Client: A tryptophan in a helix stands out at this site, with another tryptophan and several acidic residues nearby. The protein is a cupin type-2 domain-containing protein from Acidimicrobiia, possibly just one domain of it.

The target sequence is: MEARSHHPDRTYPHLAAGPDLTLIDVGPDFWATIDDRPELHTGRLVTSFEMNADWDVWEMHPKGDELILVTEGKVRFRLDDDATVAELVVEAPEYVIVPTGVWHTADAMGPARLVIITWGDGTTHRPR

My starting minibinder, 86 residues long, is: MSEYVELFANFFDKSDDRQAALAFKRLKRELDADDAIEVLARLIETNPRIQELLRAILEHAERRRDNLSDDERRIVDALRERLRGR

A model of the two together, with the target as the first chain:
């Protein structure tokens, strides 16, 4: 396959459990239909998007640590480990690791861009 | 009903695709098929971006029709009818 550049918002790499890497084309319905993609129930997905508003939910990944890299701007993350809620302001080019099982959410602090690497199987949400 | 219409009207933009997807899941969980159809039909009439998103979602659902519940099939059929000719 001939090498070429890819825009990270339109093509998400999937890092399979082995050495394989595949590219997933991202249309406007990607997130709405992601549960119908059984190949994404293993491995990690590298996602990228603009963040301009607070997240509306808490999210938890029960099967793997998540890396959230802020590539532009800054974001306030809230991590709830059932004992305390930690607040972390993460500014580009820094990242945070959200441990397995930790509920997390994010507040906008102006326009930002994120790259997130997630083991997504079993991901759950709760109202904020 | 108006709270769900307002919720969806506020969440469709490029940077909010993940949040929009979560709102669709919530809508399917919390509303019966008739109410879901009514809310989504009202959004289609007022928001071209939601119309385009729903066309893609409904086409995906139709390709997987055997995996849909009876209520989901009713929603797909009703909304595809409403989008016909648009």
């Amino acid at each position: 396959m001939e090498a070429r550049s890819h825009h990270p918002d339109r093509t998400y790499p999937h890092l399979a459990a082995g050495p394989d890497l595949t590219l997933i084309d991202v249309g406007p319905d990607f997130w709405a239909t992601i549960d119908d993609r059984p190949e994404l129930h293993t491995g990690r997905l590298v996602t990228s998007f603009e963040m301009n508003a607070d997240w509306d939910v808490w999210e938890m990944h029960p099967k793997g640590d998540e890396l959230i890299l802020v590539t532009e701007g800054k974001v306030r993350f809230r991590l709830d480990d059932d004992a305390t809620v930690a607040e972390l302001v993460v500014e580009a080019p820094e990242y945070v690791i959200v441990p397995t099982g930790v509920w997390h959410t994010a507040d906008a602090m102006g326009p930002a861009r994120l790259v997130i690497i997630t083991w997504g199987d079993g991901t759950t949400h709760r109202p904020r | 009903m108006s709270e769900y219409v307002e919720l969806f009207a506020n969440f469709f933009d490029k940077s909010d695709d993940r949040q929009a997807a979560l709102a669709f899941k919530r809508l399917k969980r919390e509303l019966d098929a008739d109410d879901a159809i009514e809310v989504l039909a009202r959004l289609i009439e007022t928001n071209p971006r939601i119309q385009e998103l729903l066309r893609a979602i409904l086409e995906h659902a139709e390709r997987r029709r055997d995996n849909l519940s009876d209520d989901e099939r009713r929603i797909v059929d009703a909304l595809r009818e409403r989008l016909r000719g648009r």

Consultant: That helical tryptophan is W31, and the binder faces the site with its second and fourth helices. All structures and binding outcomes here are model predictions, not measurements. Substitutions are always in the binder, and names like W31 mean target residues unless I say otherwise. Each mutant is made from, and compared with, the working design, the best so far.

Client: Hypothetically, would Q to V at position 19 with R to M at position 64 make binding worse or better?

Consultant: Far worse, the model predicts, so neither stays. The glutamine hydrogen-bonds to the backbone of D56, and the arginine forms a salt bridge with D36. The hydrophobic replacements can do neither, and the mutant has no reliable placement on the target. Either loss could be responsible.

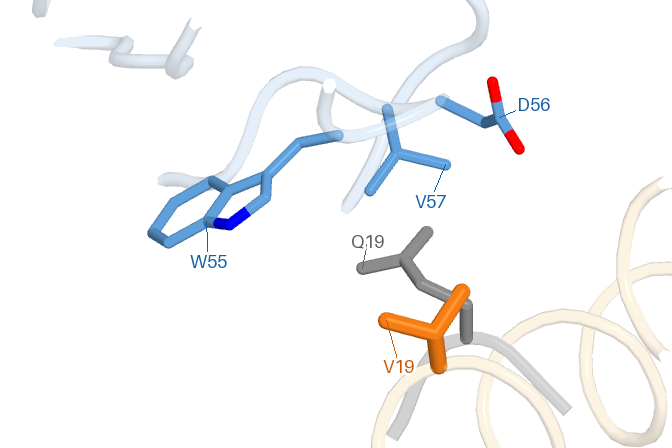
Q to V at position 19 near target W55, D56 and V57, with the old side chain gray, the new one orange and target residues blue. In every panel, a dashed line is a polar contact in that particular model; the text counts only contacts that most of the models share.

Client: If you tried R to Q at position 18 and L to F at position 22, what would you anticipate?

Consultant: A large predicted decline, and both are dropped. The arginine lies against W31, F49 and W55 and pairs with E59, while the leucine touches H125. Glutamine is shorter and uncharged, and phenylalanine is bulkier than leucine. No convincing complex forms, so I can't separate their effects.

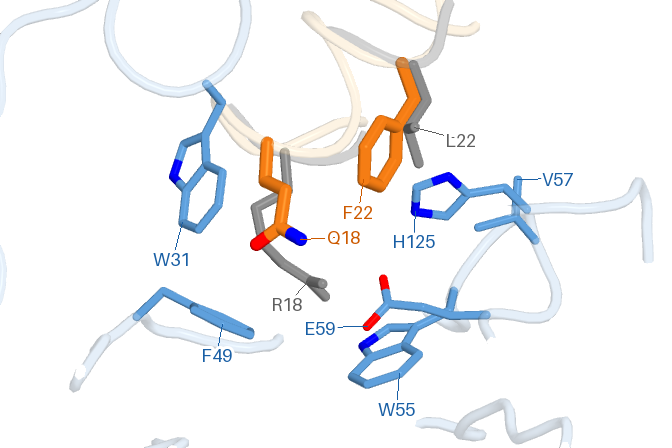
R to Q at position 18 and L to F at position 22, with target W31, F49, W55, E59 and H125.

Client: How would you describe the impact of A to G at position 56?

Consultant: Negligible, by prediction, so alanine stays. Removing its methyl group leaves only a faint contact with D29, while the binder's E52 picks up P28. That methyl apparently contributes little.

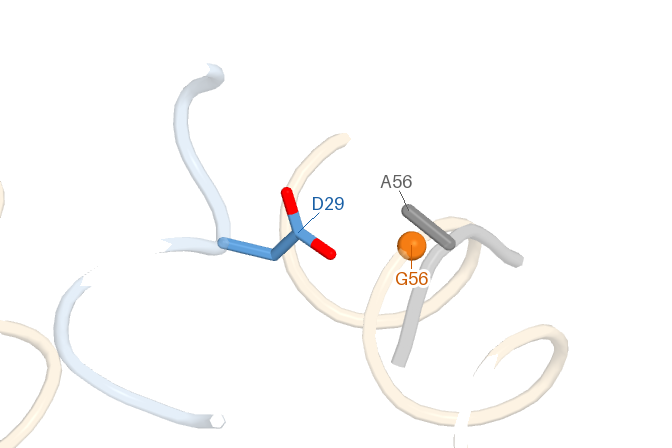
A to G at position 56, beside target D29.

Client: Would L to M at position 53 with I to V at position 57 make binding worse or better?

Consultant: Better, the model predicts, and this becomes the working design. Methionine only grazes P28, where leucine rests against it. Valine contacts D29 instead of isoleucine's A32, and the binder's D16 gains F49. A flexible chain and a smaller one may let the fourth helix settle more comfortably, though neither earns separate credit.

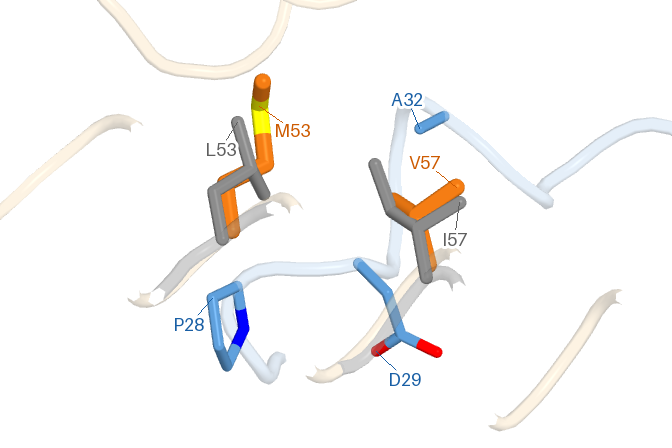
L to M at position 53 and I to V at position 57, with target P28, D29 and A32.

Client: What would you anticipate from L to E at position 22, M to F at position 53 and V to I at position 57?

Consultant: A predicted decline, so none is kept. Glutamate adds a hydrogen bond to H125, phenylalanine covers P28 and A32, and isoleucine retains D29. However, the binder's K25 loses its salt bridge with D35. That loss, or an extra negative charge facing an acidic site, may outweigh the new contacts.

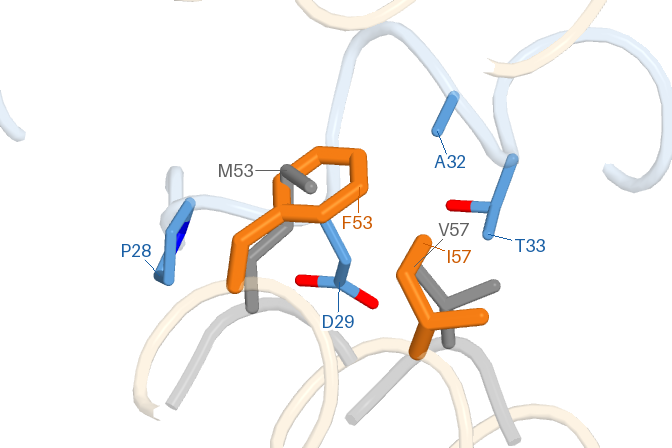
M to F at position 53 and V to I at position 57, with target P28, D29, A32 and T33.

Client: What is the impact of A to G at position 21 with K to R at position 25?

Consultant: Positive, the model predicts, and both carry forward. Glycine largely gives up alanine's contact with W31 and A32. Arginine keeps lysine's salt bridge with D35 and also lies against A32 and I34. The binder's F24 gains A32 and its A56 gains P28, while its D16 leaves F49. Perhaps glycine makes room as arginine's broad tip covers more surface.

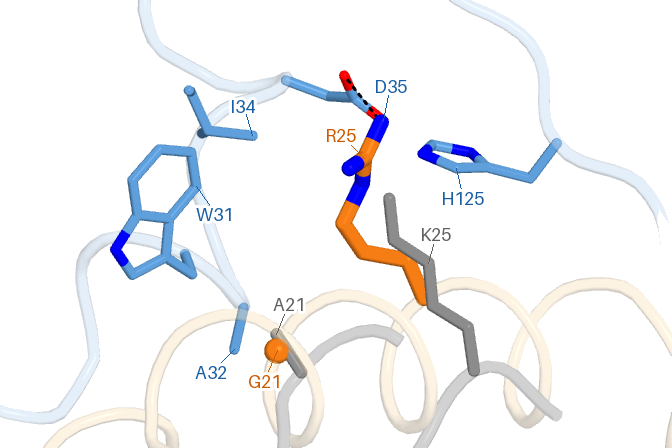
A to G at position 21 and K to R at position 25, with target W31, A32, I34 and D35.

Client: Hypothetically, is binding worse or better with Q to H at position 19 and M to K at position 53?

Consultant: Far worse in the prediction, with no dependable docking, so both are discarded. Glutamine here touches W55 as well as bonding to the D56 backbone, which a rigid ring may not reproduce. Lysine brings a charge to where methionine brushes the nonpolar P28 and A32.

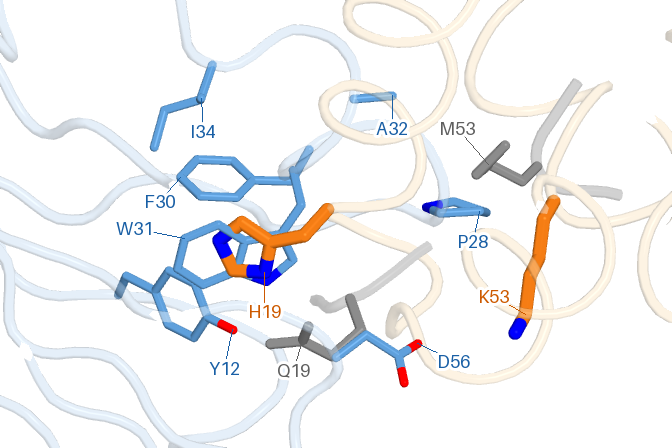
Q to H at position 19 and M to K at position 53, overlaid on the earlier design's pose, with target P28, A32 and D56.

Client: Suppose you tried D to S at position 17, Q to N at position 19 and M to F at position 53. What would you expect?

Consultant: A steep predicted decline, and the working design stands. The aspartate hardly touches W31. Asparagine keeps glutamine's amide but may be too short to reach W55 and D56, and phenylalanine might crowd P28 and A32. The model cannot place this mutant with confidence, so these remain guesses.

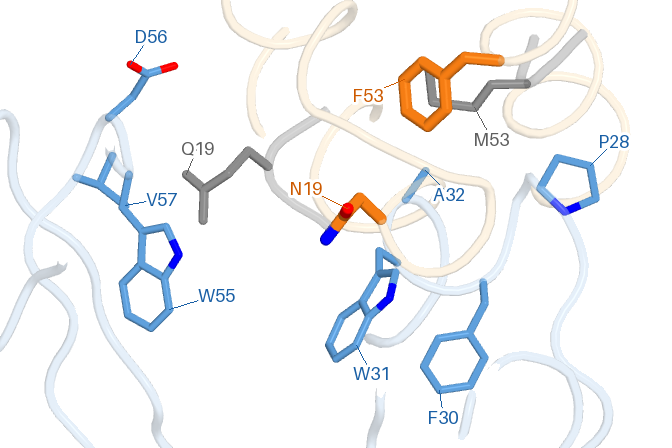
Q to N at position 19 and M to F at position 53, overlaid on the earlier design's pose, with target P28, A32, W55 and D56.

Client: How would you describe the effect of D to A at position 17 with E to F at position 52?

Consultant: Negative, by prediction, so neither is adopted. Alanine skims W31 just as aspartate does, and phenylalanine sits more firmly on P28 than glutamate. But the binder's H60 loses its packing and hydrogen bond with D36. A gain at one end of the fourth helix may be costing its hold farther along.

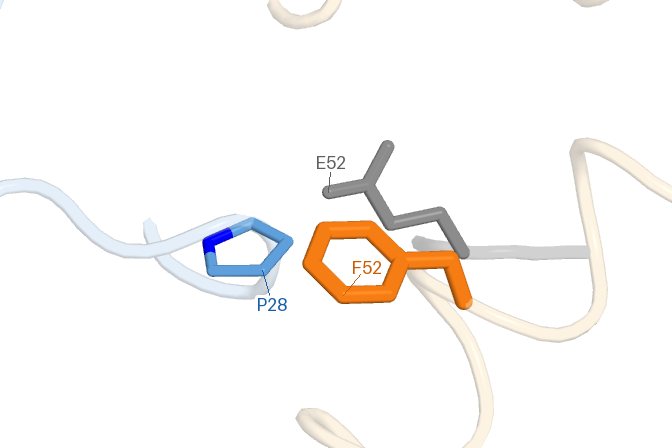
E to F at position 52, beside target P28.

Client: Would V to L at position 57 with R to A at position 64 leave binding worse or better?

Consultant: Far worse, the model predicts, and both are set aside. Leucine adds A32 to valine's contact with D29, but alanine cannot reach D36, and the salt bridge disappears. The binder's H60 also stops packing against D36, and its R25 leaves I34. This end of the interface seems to loosen, though either substitution could contribute.

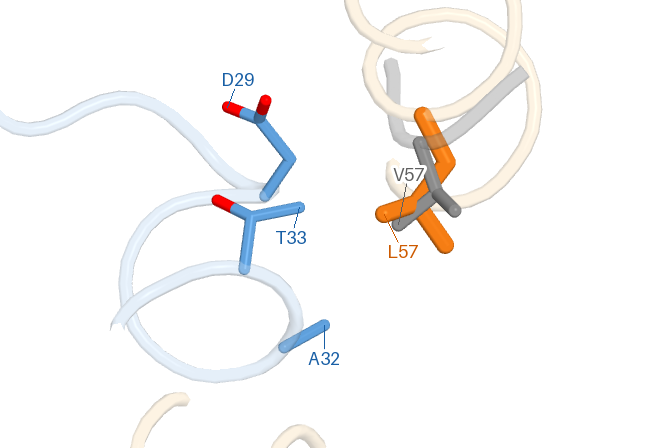
V to L at position 57, with target D29, A32 and T33.

Client: If you tried L to I at position 22 alone, what would you anticipate?

Consultant: A predicted improvement, which carries forward. Isoleucine keeps leucine's contact with H125 and adds the target's V57. Both side chains are hydrophobic and the same size, so branching nearer the backbone probably fits these strand residues better.

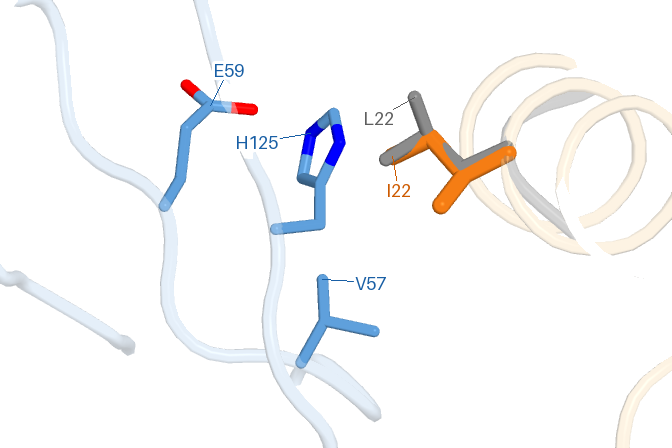
L to I at position 22, with target V57, E59 and H125.

Client: What impact would R to L at position 18 and A to Q at position 56 have?

Consultant: Strongly negative, in the prediction, so neither stays. No credible binding arrangement emerges. Leucine is hydrophobic enough for W31, F49 and W55, but lacks arginine's reach and its charge for E59. I suspect that more than replacing the alanine beside P28 and D29, but the pair can't settle it.

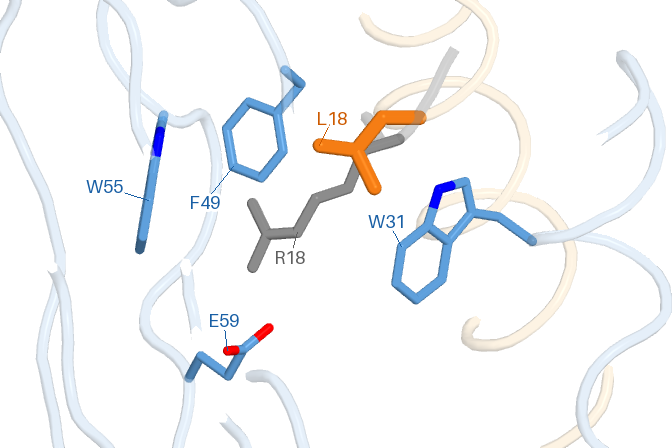
R to L at position 18, with target W31, F49, W55 and E59.

Client: Hypothetically, would K to R at position 14 make binding worse or better?

Consultant: Neither, the model predicts, so lysine remains. Arginine preserves the salt bridge with D56 but loses lysine's packing there, while the binder's S15 gains a hydrogen bond to D56. Either positive side chain seems to serve.

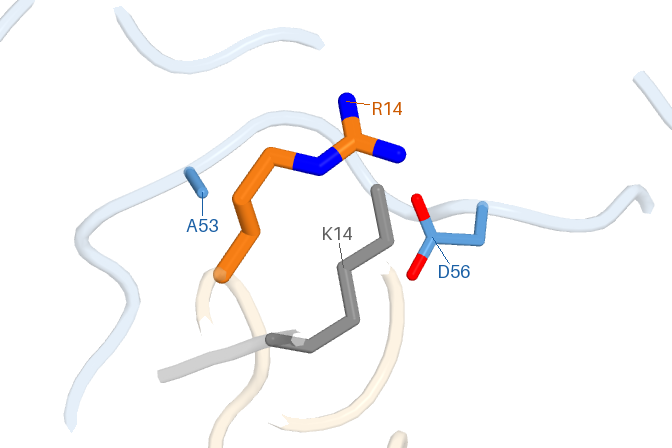
K to R at position 14, with target A53 and D56.

Client: What outcome would you expect from A to H at position 56?

Consultant: A predicted improvement, so histidine joins the working design. It touches P28 and D29, just as alanine does, while the binder's K14 stops packing against D56 and its E52 against P28. The ring may cover its neighbours more fully, but the contacts don't explain the gain.

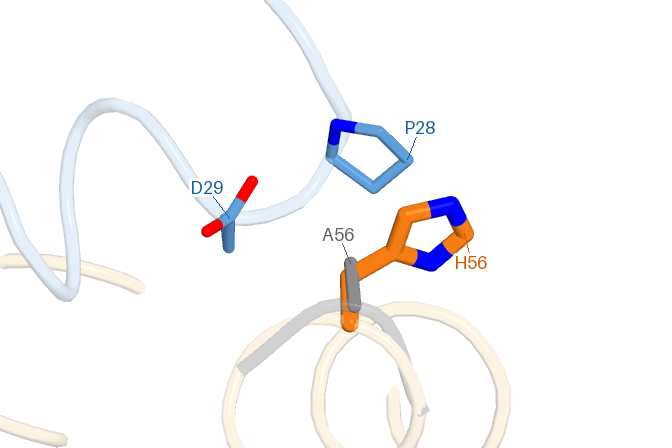
A to H at position 56, with target P28 and D29.

Client: How would you describe the impact of K to A at position 14 with V to N at position 57?

Consultant: Very negative, by prediction, and both are dropped. Alanine removes a salt bridge with D56, and asparagine puts a polar amide where valine lightly meets D29, A32 and T33. Either might explain why the model finds no trustworthy complex.

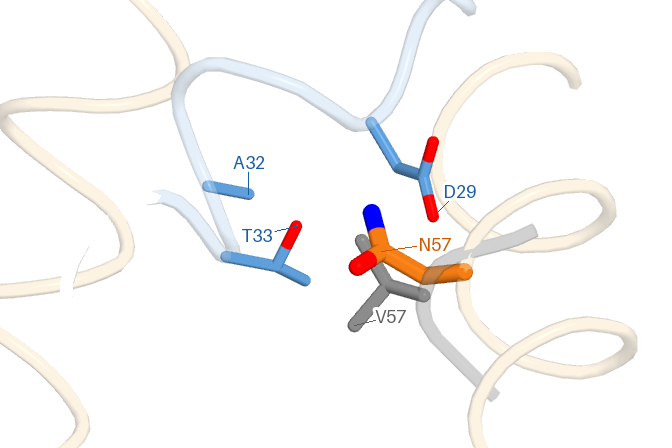
V to N at position 57, with target D29, A32 and T33.

Client: Is binding worse or better with F to R at position 11, Q to M at position 19 and A to L at position 23?

Consultant: Better, the model predicts, and all are kept. Arginine turns phenylalanine's simple contact with D56 into a salt bridge. Methionine gives up glutamine's backbone hydrogen bond but lies along the target's W55, D56 and V57. Leucine just reaches D56, where alanine has no lasting contact, and the binder's R26 gains P127. So that hydrogen bond is dispensable in this combination, and a long, flexible chain may be what position 19 needs.

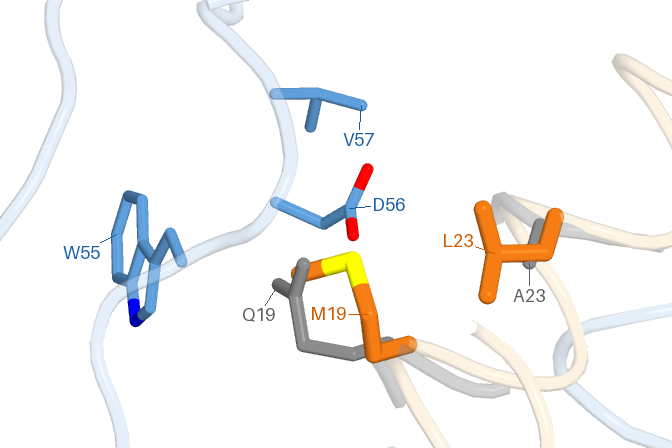
Q to M at position 19 and A to L at position 23, with target W55, D56 and V57.

Client: If you tried R to V at position 18, what would you anticipate?

Consultant: A large predicted decline, so arginine stays. This substitution alone leaves the binder without a reliable placement. Arginine's long chain and flat, charged tip suit the rings of W31, F49 and W55 and the charge of E59. Valine, like glutamine and leucine, presumably cannot do both jobs.

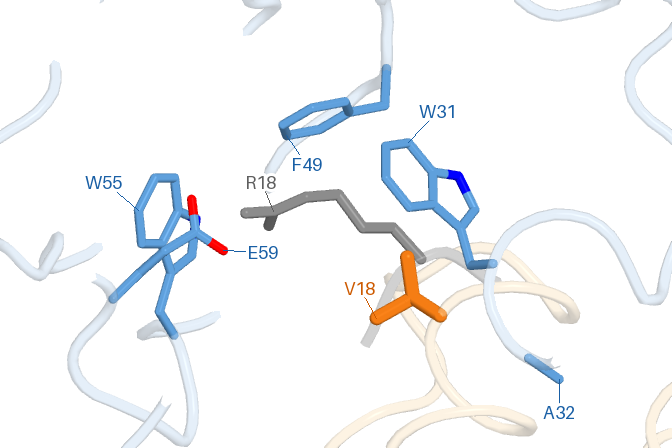
R to V at position 18, overlaid on the earlier design's pose, with target W31, F49, W55 and E59.

Client: What is the effect of D to A at position 17, R to E at position 26 and H to G at position 56?

Consultant: Positive, by prediction, making this the working design. Alanine, like aspartate, only brushes W31. Glutamate gives up arginine's contact with P127 and most of that with the target's V57, which the binder's I22 also leaves. Glycine loses P28 and scarcely meets D29, while the binder's M53 settles onto A32. These mostly thinner contacts don't account for the gain.

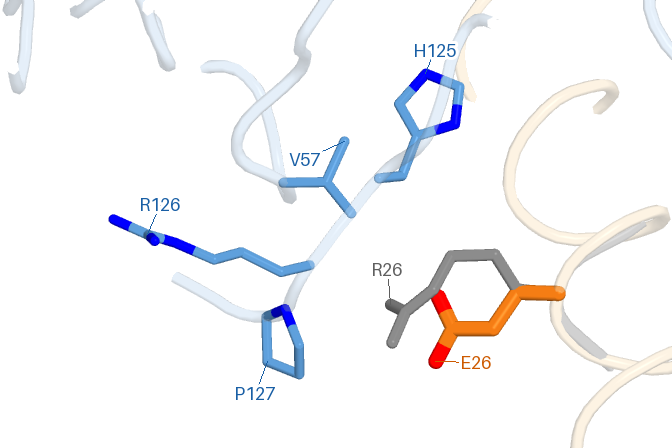
R to E at position 26, with target V57, H125, R126 and P127.

Client: Hypothetically, would V to H at position 57 with H to N at position 60 make binding worse or better?

Consultant: Far worse, the model predicts, so neither is kept. Histidine at 57 grazes D29 and T33 but loses valine's light touch on A32. Asparagine at 60 keeps the T33 contact and the hydrogen bond to D36, but not the packing against D36. The binder's I22 regains the target's V57. Such modest shifts don't explain so large a drop.

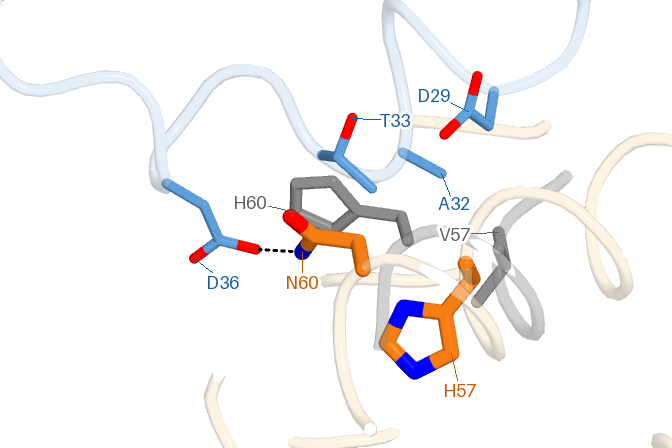
V to H at position 57 and H to N at position 60, with target D29, A32, T33 and D36.

Client: Which design comes out best overall?

Consultant: The one completed by the substitutions at positions 17, 26 and 56. It is predicted to bind far better than the start, with a confidently modelled interface.

Its sequence is: MSEYVELFANRFDKSDARMAGILFRELKRELDADDAIEVLARLIETNPRIQEMLRGVLEHAERRRDNLSDDERRIVDALRERLRGR

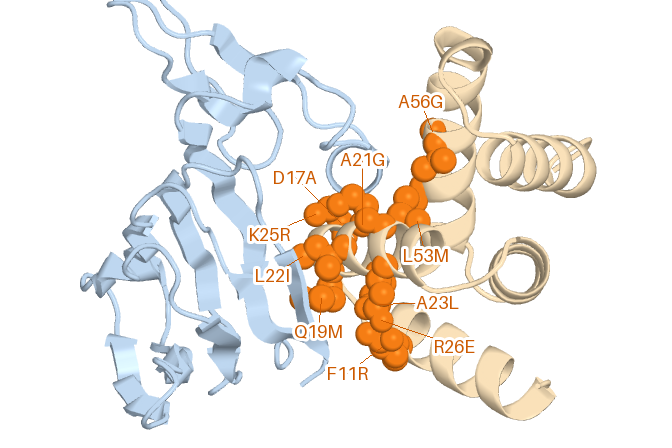
The whole final complex, with the target pale blue, the binder pale orange and side chains that differ from the start as orange spheres.

Client: So what does this target want from a binder?

Consultant: The predictions most clearly favor arginine at position 18, lying against W31, F49 and W55 and pairing with E59. They also favor positive side chains facing the other acids: arginine at 11 for D56, at 25 for D35 and at 64 for D36, supported by histidine at 60 against T33 and D36.

Between those charges, they favor hydrophobic side chains of the appropriate shape: methionine at 19 along the target's W55, D56 and V57, isoleucine at 22 on H125, phenylalanine at 24 on A32, and methionine at 53 on P28 and A32. Small residues at 21 and 57 accompany predicted gains, while 56 accepts glycine, alanine or histidine.

The predictions argue against replacing the arginine at 18. More tentatively, since these come in combinations, they disfavor removing the positive charge at 14 or 64, short or ringed residues at 19, phenylalanine at 52 or 53, lysine at 53, larger or polar residues at 57, and asparagine at 60. Extra contacts seem a poor trade when they cost the hold on D35 or D36.